# A Helical Minibinder on the Aromatic Face of a Cold Shock Domain

A lone tryptophan marked the binding site on this cold shock domain-containing protein from the Terrabacteria group. Beside it, a phenylalanine and two tyrosines spread across the β-strands, bordered by loops. Nothing was tested at the bench: the structures and all effects on binding were computed predictions.

Target sequence: MTEIYTGTVKWFNTTMGYGFIVRDDGGGDVYVRFNAIIGDEEQRALLAEQRVEFQLTVGENGPEAHEVRGIE

Starting binder, 78 residues: SPKEELLKQLREVSKAPRSTMLRKAAQFHHDWLEEMGPSEEDKEEMERLMRELIDAIDNHDDDAIRERFDDIKDLLLQ

Backbone model:
Amino acid sequence: MTEIYTGTVKWFNTTMGYGFIVRDDGGGDVYVRFNAIIGDEEQRALLAEQRVEFQLTVGENGPEAHEVRGIE
Amino acid sequence: SPKEELLKQLREVSKAPRSTMLRKAAQFHHDWLEEMGPSEEDKEEMERLMRELIDAIDNHDDDAIRERFDDIKDLLLQ
């Protein structure tokens, strides 16, 4: 069962390809890597304050977003 | 001071469990960029160190992790 979350990008470092999303539901900030962003590799980036939806999983590095896409 | 607060943060990251270390290191890098306004040369060096740290963490290479934190500390304190 896949649960969809929504949130706002806190910051994203395009050079390193990582950042954080603030969850709408008040959970802790969620780590995001560029390879989790839906789209062409050349266009996989997020902007601070961008509205997004995503799936959340817990891996070795804690909560992480997957299938991230903008929902402006 | 910002440098002293960043040094304290770095020490906390170096002691963090694996489950949170990568997220905390990423946050430290962001905070360093915001607080220190480093030169482009220092930005590039920190990027290299962060990539090497991430690789060391992913490979469970404790010696490399320790060495990279020492290198990051040296860059912070220069």

The binder laid its second helix across the aromatic face, with support from its third helix and a loop. Each trial made one swap in the template, the best binder so far, and was judged against it.

## The aromatic face and the start of helix 2

Trial 1 swapped the binder's Ala26, which rested on the target's Tyr18, to Arg. The binder ended up with weaker predicted binding, and the template stood. The arginine kept Tyr18 and both packed against and hydrogen-bonded to the target's Tyr31, but it came close to the target's Arg33. The binder shifted and lost contacts with the target's Phe20 and Thr15 while making others. Repulsion between like charges probably outweighed the gains.

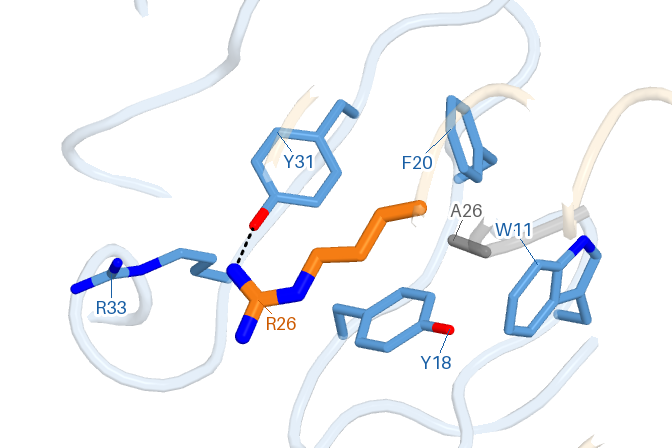
Ala26 to Arg near the target's Tyr18, Tyr31 and Arg33, with the old side chain gray, the new one orange and target residues blue. In every panel, a dashed line is a polar contact in that particular model; some don't hold up in repeat predictions, and the text doesn't count them.

Trial 2 returned to the same alanine on the target's Tyr18, swapping Ala26 to Met. Upon this swap, the complex was predicted to form more readily, and the variant became the template. Methionine also spanned the target's Tyr18 and Tyr31, though the binder gave up a hydrogen bond to Asn61 and a contact with Thr15. A flexible, nonpolar chain likely covered the rings without the electrostatic cost of arginine.

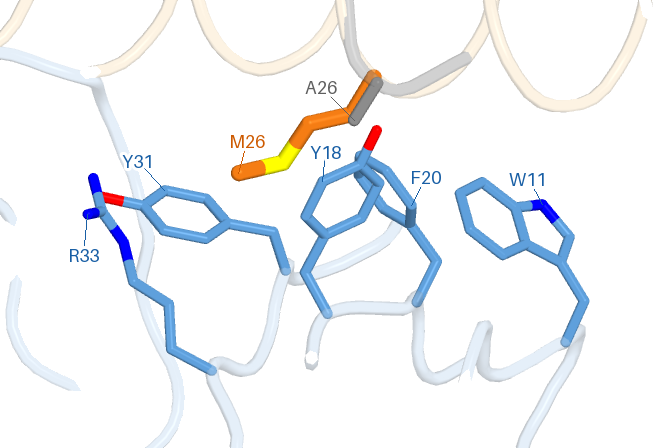
Ala26 to Met among the target's Trp11, Tyr18, Phe20, Tyr31 and Arg33.

Trial 3 swapped Met21 to Leu, at a helix 2 position with no lasting target contact. The variant behaved as an improved binder in the predictions and was carried forward. Leucine made no steady contact either. Elsewhere, the binder's Ser19 gained a backbone hydrogen bond with the target's Glu60, while its Arg23 left the target's Tyr31. The benefit was presumably indirect, perhaps through better packing within the binder.

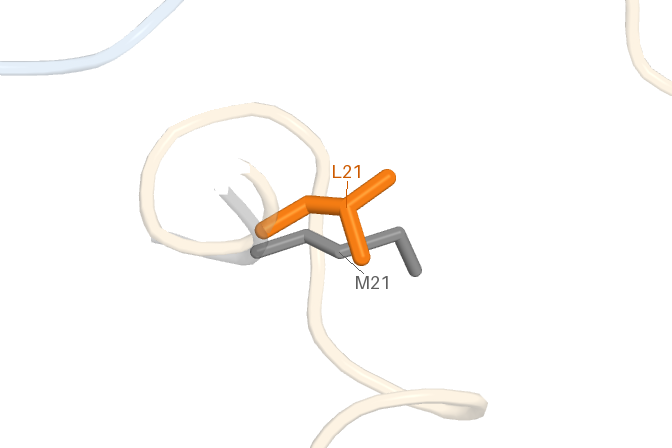
Met21 to Leu, with no target residue near enough to be drawn.

## Around the target's Glu60 loop and Arg33

The binder's loop residue Arg18 lay against the target's Glu60, formed a salt bridge with it and hydrogen-bonded to Asn61. Trial 4 swapped Arg18 to Pro. Benchmarked against the template, the variant ranked lower for predicted binding and was dropped. Proline only grazed those two residues, and new contacts from helix 2 to the target's Tyr31, Arg33 and Pro63 did not compensate. Either the lost interactions or proline's constrained backbone could have been responsible.

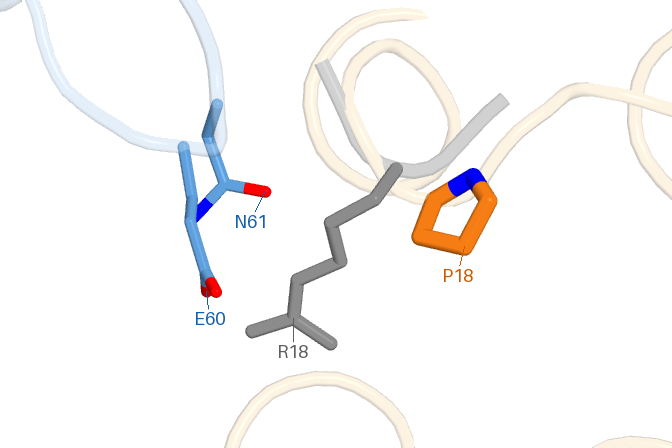
Arg18 to Pro beside the target's Glu60 and Asn61.

Trial 5 swapped the same salt-bridging Arg18 to Gln. The binder's modelled hold on the target was neither appreciably tighter nor looser, so arginine stayed. Glutamine preserved the packing on the target's Glu60 and the hydrogen bond to Asn61 without carrying a charge. The salt bridge therefore seemed dispensable, as those exposed to water often are.

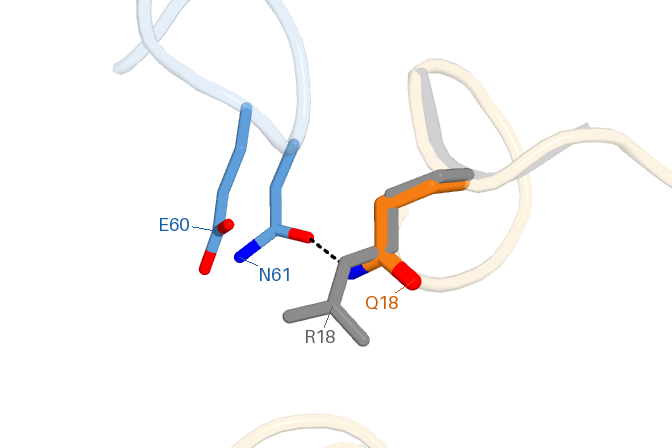
Arg18 to Gln next to the target's Glu60 and Asn61.

In helix 3, the binder's Ile57 only brushed the target's Asn61. Trial 6 swapped Ile57 to Ser. The binder was predicted to end up binding far worse, and the swap was discarded. Serine brushed Asn61 too, but the binder's Arg18 lost its packing on the target's Glu60, and Ser19 lost its backbone bond to that residue. Isoleucine may have supported this end of the binder from within, a task poorly suited to a small polar side chain.

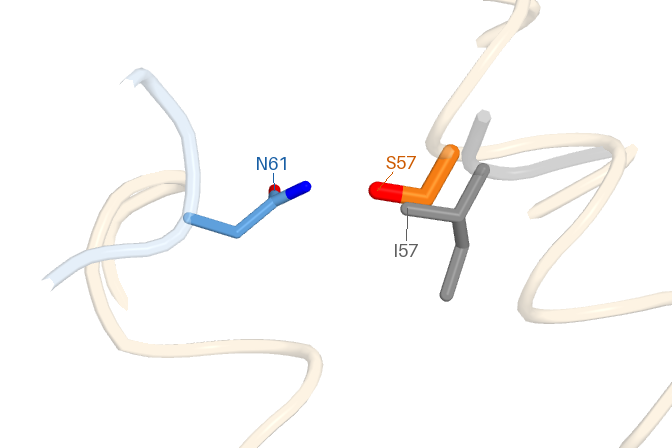
Ile57 to Ser near the target's Asn61.

Trial 7 swapped the binder's Ser19, whose backbone hydrogen-bonded to those of the target's Glu60 and Gly62, to Phe. The complex was predicted to form about as readily, and serine was retained. The ring lay against the target's Val58, Gly62 and Pro63, while only the Gly62 hydrogen bond survived. The added packing may simply have offset the lost bond.

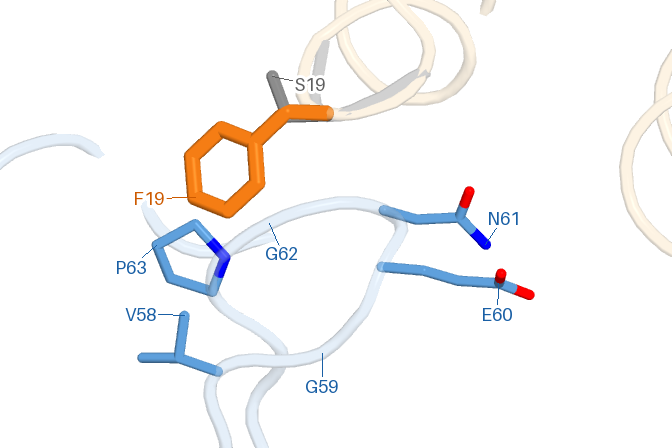
Ser19 to Phe along the target's Val58 to Pro63 segment.

Asp58, in the binder's third helix, formed a salt bridge with the target's Arg33. Trial 8 swapped Asp58 to Asn. In the model, the variant behaved as a severely compromised binder and was rejected. Asparagine made no bridge and merely skimmed the target's Asn61, and the binder's Ser19 again lost its bond to Glu60. Since Asn and Asp are nearly the same shape, the negative charge was probably what mattered.

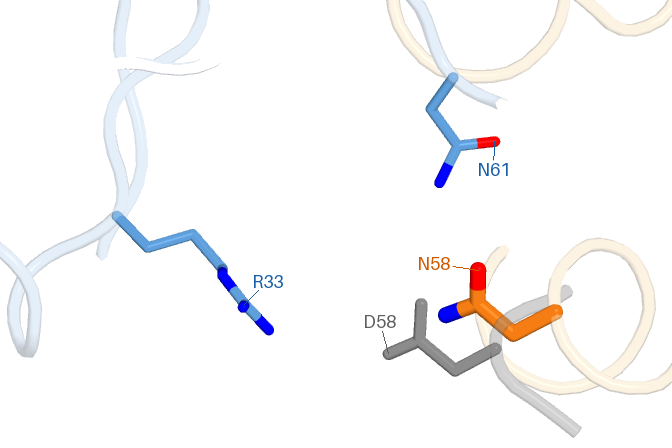
Asp58 to Asn with the target's Arg33 and Asn61.

## The patch beside Phe20 and along helix 2

In the template, the binder's Arg23 lay on the target's Phe20 and hydrogen-bonded to the backbone of Asp29. Trial 9 swapped Arg23 to Met. Set against the template, the variant ranked higher for predicted binding and replaced it. Methionine settled against the target's Phe20, Asp29, Val30, Tyr31 and Pro63, and the binder's Gln27 also reached Phe20. This largely nonpolar patch apparently suited a pliable chain with no charge to strip of water.

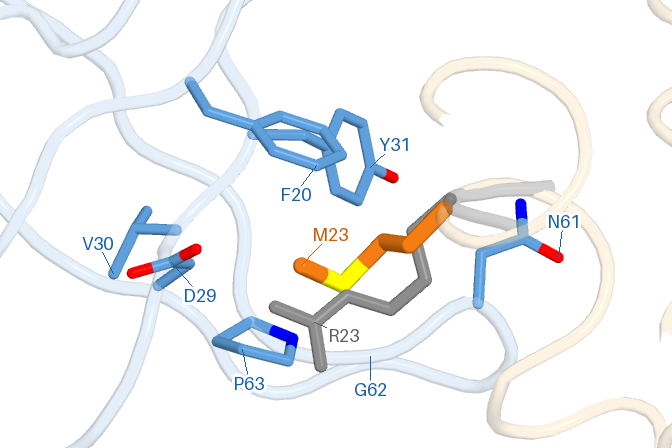
Arg23 to Met among the target's Phe20, Asp29, Val30, Tyr31 and Pro63.

Trial 10 swapped the newly placed Met23, with its broad spread of contacts, to Leu. The computed hold on the target became much looser, and methionine stayed. Leucine touched only the target's Phe20. Although similarly hydrophobic and close in volume, its shorter, branched chain seemed unable to follow the surface.

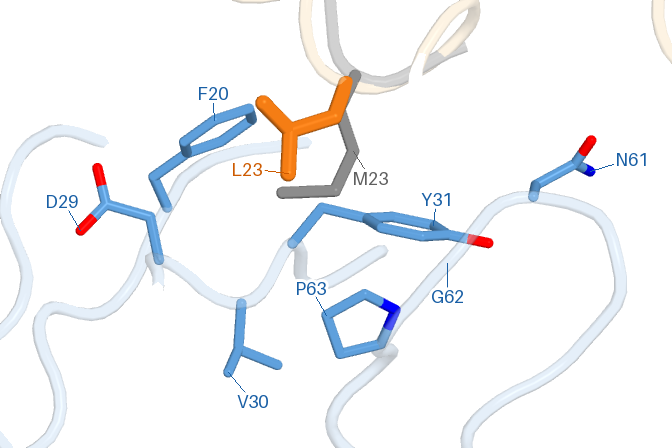
Met23 to Leu near the target's Phe20, Val30, Tyr31 and Pro63.

Farther along helix 2, the binder's Leu33 made only glancing contact with the target's Asn13. Trial 11 swapped Leu33 to Gly. The binder ended up with about the same predicted binding, and the template was unchanged. Glycine had no steady target contact, and the binder's Met23 and Gln27 slipped off the target's Asp29 and Phe20, respectively. Those contacts and the leucine itself appeared to contribute little.

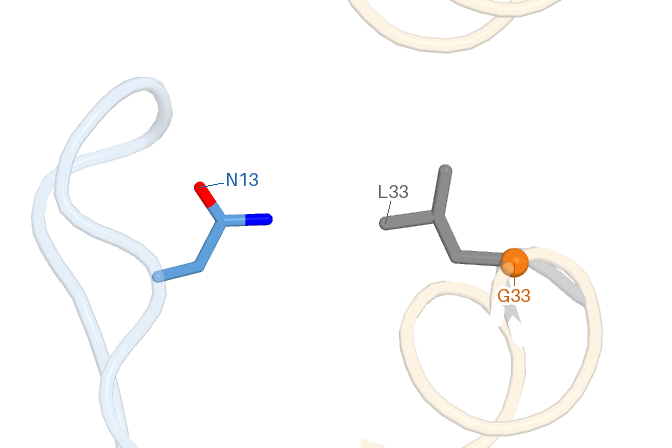
Leu33 to Gly near the target's Asn13.

Trial 12 revisited the binder's Met23, on the patch between the target's Phe20 and Pro63, and swapped it to Val. The modelled complex formed less readily, so valine was not adopted. It touched the target's Phe20 and Tyr31 but missed Asp29, Val30 and Pro63, and the binder's Gln27 left Phe20. Both branched residues thus covered less than methionine. Valine's retention of Tyr31 may explain why it cost less than leucine.

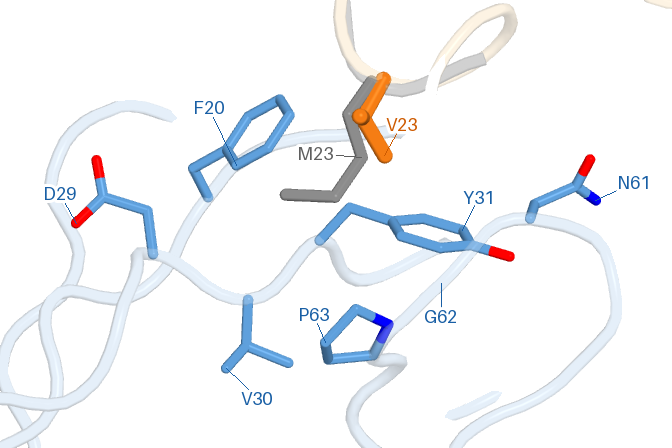
Met23 to Val facing the target's Phe20, Val30, Tyr31 and Pro63.

## The flanking loops and the Trp11 edge

Trial 13 swapped the binder's Arg18, still paired with the target's Glu60 and Asn61, to Lys. The variant was predicted to behave much like the template, which was kept. Lysine scarcely reached either residue. Because it shed the same contacts as proline without the penalty, proline's effect on the backbone became the likelier explanation for trial 4.

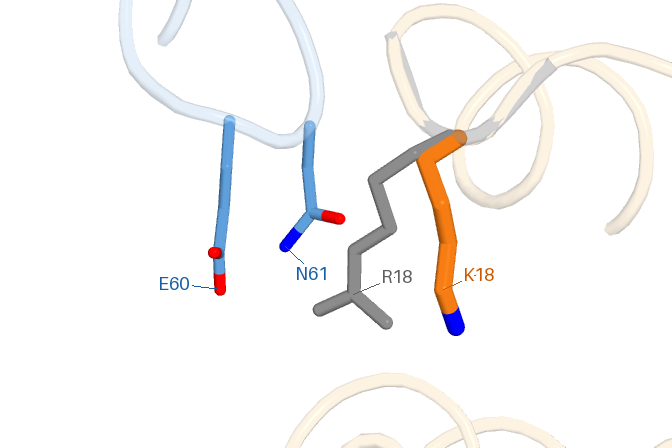
Arg18 to Lys by the target's Glu60 and Asn61.

At the opposite loop of the target, the binder's Arg51 lay against Met16 and hydrogen-bonded to the backbone of Thr15. Trial 14 swapped Arg51 to Lys. Benchmarked against the template, the variant ranked about equally for predicted binding and was not taken forward. Lysine kept the packing on the target's Met16 but lost the hydrogen bond, which suggested that the bond was worth little.

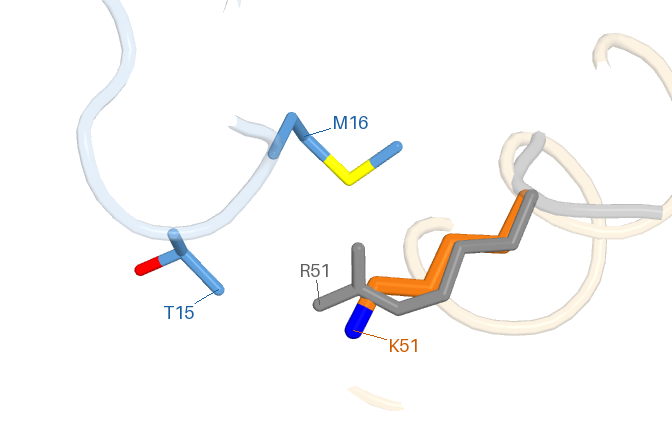
Arg51 to Lys beside the target's Thr15 and Met16.

Trial 15 swapped Glu47 to Asp, one turn away in helix 3, where the glutamate also leaned on the target's Met16. The predicted hold was essentially unchanged, and glutamate remained. Aspartate still touched Met16, so this peripheral contact apparently did not need the longer chain.

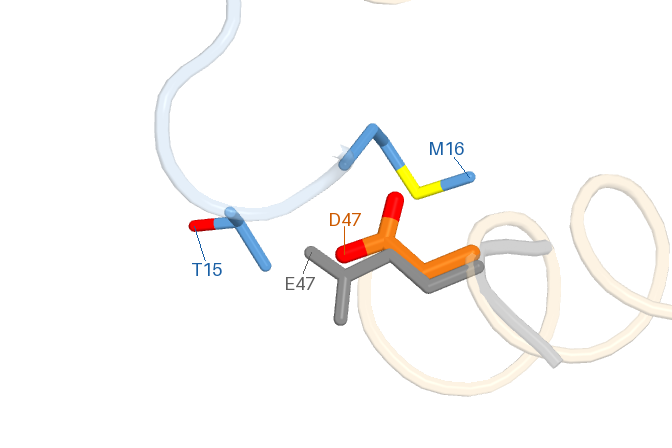
Glu47 to Asp near the target's Thr15 and Met16.

Trial 16 swapped the binder's Gln27, which rested on the target's Phe20, to Leu. The binder was expected to bind about as well as before, and the template stood. Leucine touched both Trp11 and Phe20 of the target, but the binder's Met23 drew away from Asp29 and Val30. Packing gained at one position may have been paid for at the other.

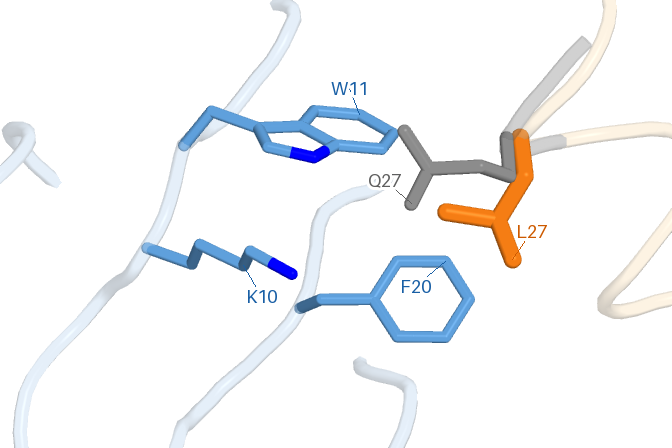
Gln27 to Leu with the target's Lys10, Trp11 and Phe20.

Trial 17 swapped the binder's Ile57, at the fringe of the target's Asn61, to Val. Upon this swap, the complex was predicted to form less readily, and isoleucine was kept. Valine grazed Asn61 just as lightly, while the binder's Gln27 lost the target's Phe20. Direct contacts did not explain the result. A role in the binder's own packing would fit the trend, since removing one carbon hurt and the small polar serine hurt more.

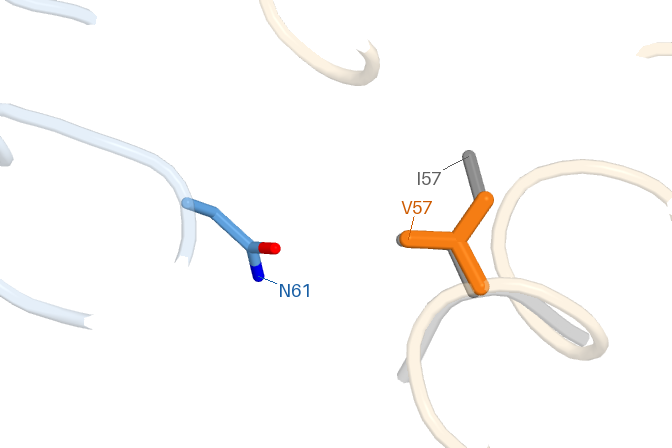
Ile57 to Val close to the target's Asn61.

The binder's His30, in helix 2, lay against the target's Trp11. Trial 18 swapped His30 to Arg. The variant behaved as a far poorer binder in the predictions and was set aside. Arginine still packed on the tryptophan but brought its charge near the target's Lys10. As at position 26, repulsion probably outweighed any benefit of placing arginine on an aromatic ring.

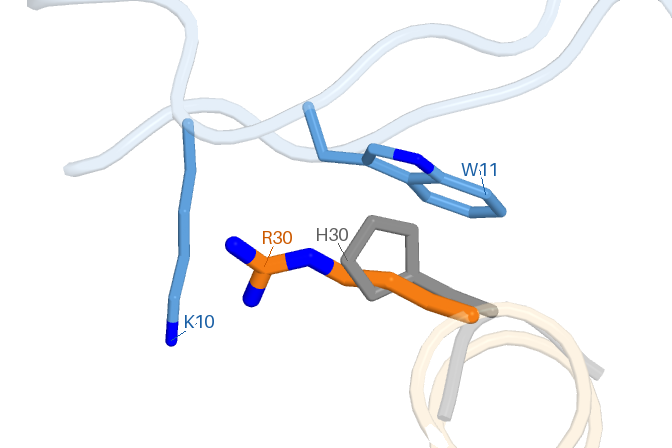
His30 to Arg against the target's Lys10 and Trp11.

Trial 19 swapped the binder's Leu22, which touched the target's Tyr31 and Asn61, to Ile. Compared with the template, the variant ranked about level for predicted binding, so leucine stayed. Isoleucine kept both contacts, suggesting that this position tolerated either branching pattern.

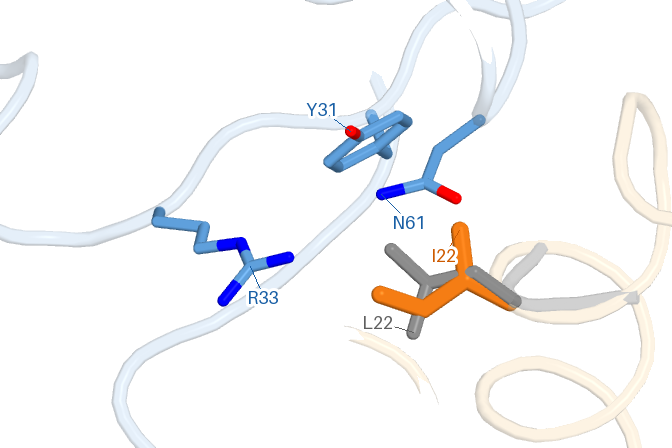
Leu22 to Ile beside the target's Tyr31, Arg33 and Asn61.

## The interface as a whole

The best design was the template from trial 9, carrying Ala26 to Met, Met21 to Leu and Arg23 to Met. Its predicted binding was far better than that of the starting binder, and its interface was modelled with confidence.

Final binder: SPKEELLKQLREVSKAPRSTLLMKAMQFHHDWLEEMGPSEEDKEEMERLMRELIDAIDNHDDDAIRERFDDIKDLLLQ

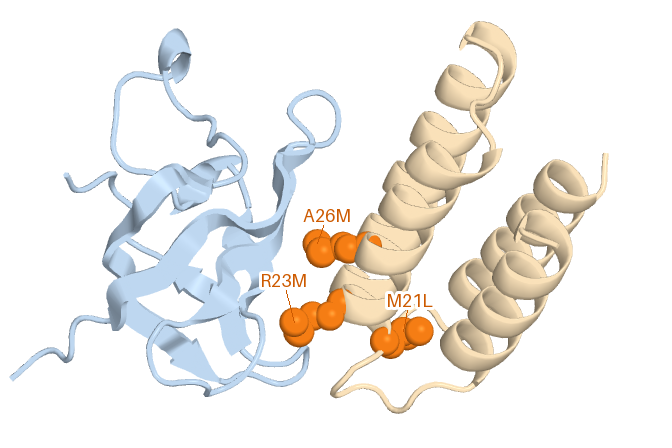
The whole final complex, with the target pale blue, the binder pale orange and side chains that differ from the start as orange spheres.

The predictions favored long, flexible, nonpolar side chains over the target's aromatic face. The binder's Met26 covered Tyr18, Phe20 and Tyr31, while its Met23 stretched from Phe20 to Pro63, where branched replacements fell short. The model also preferred a negative charge at binder position 58, opposite the target's Arg33, and histidine over arginine at position 30, on Trp11. Leu21 and Ile57 were favored despite little or no target contact, probably for structural support.

Binder positions 19, 22, 27, 33, 47 and 51 tolerated the swaps tried, without predicted gain, and position 18 accepted Gln or Lys. The changes to avoid, by these predictions, were positive charge near the target's Lys10 or Arg33 and, in the binder, proline at position 18, a neutralized Asp58, a smaller residue at 57 and a shorter, branched chain at 23.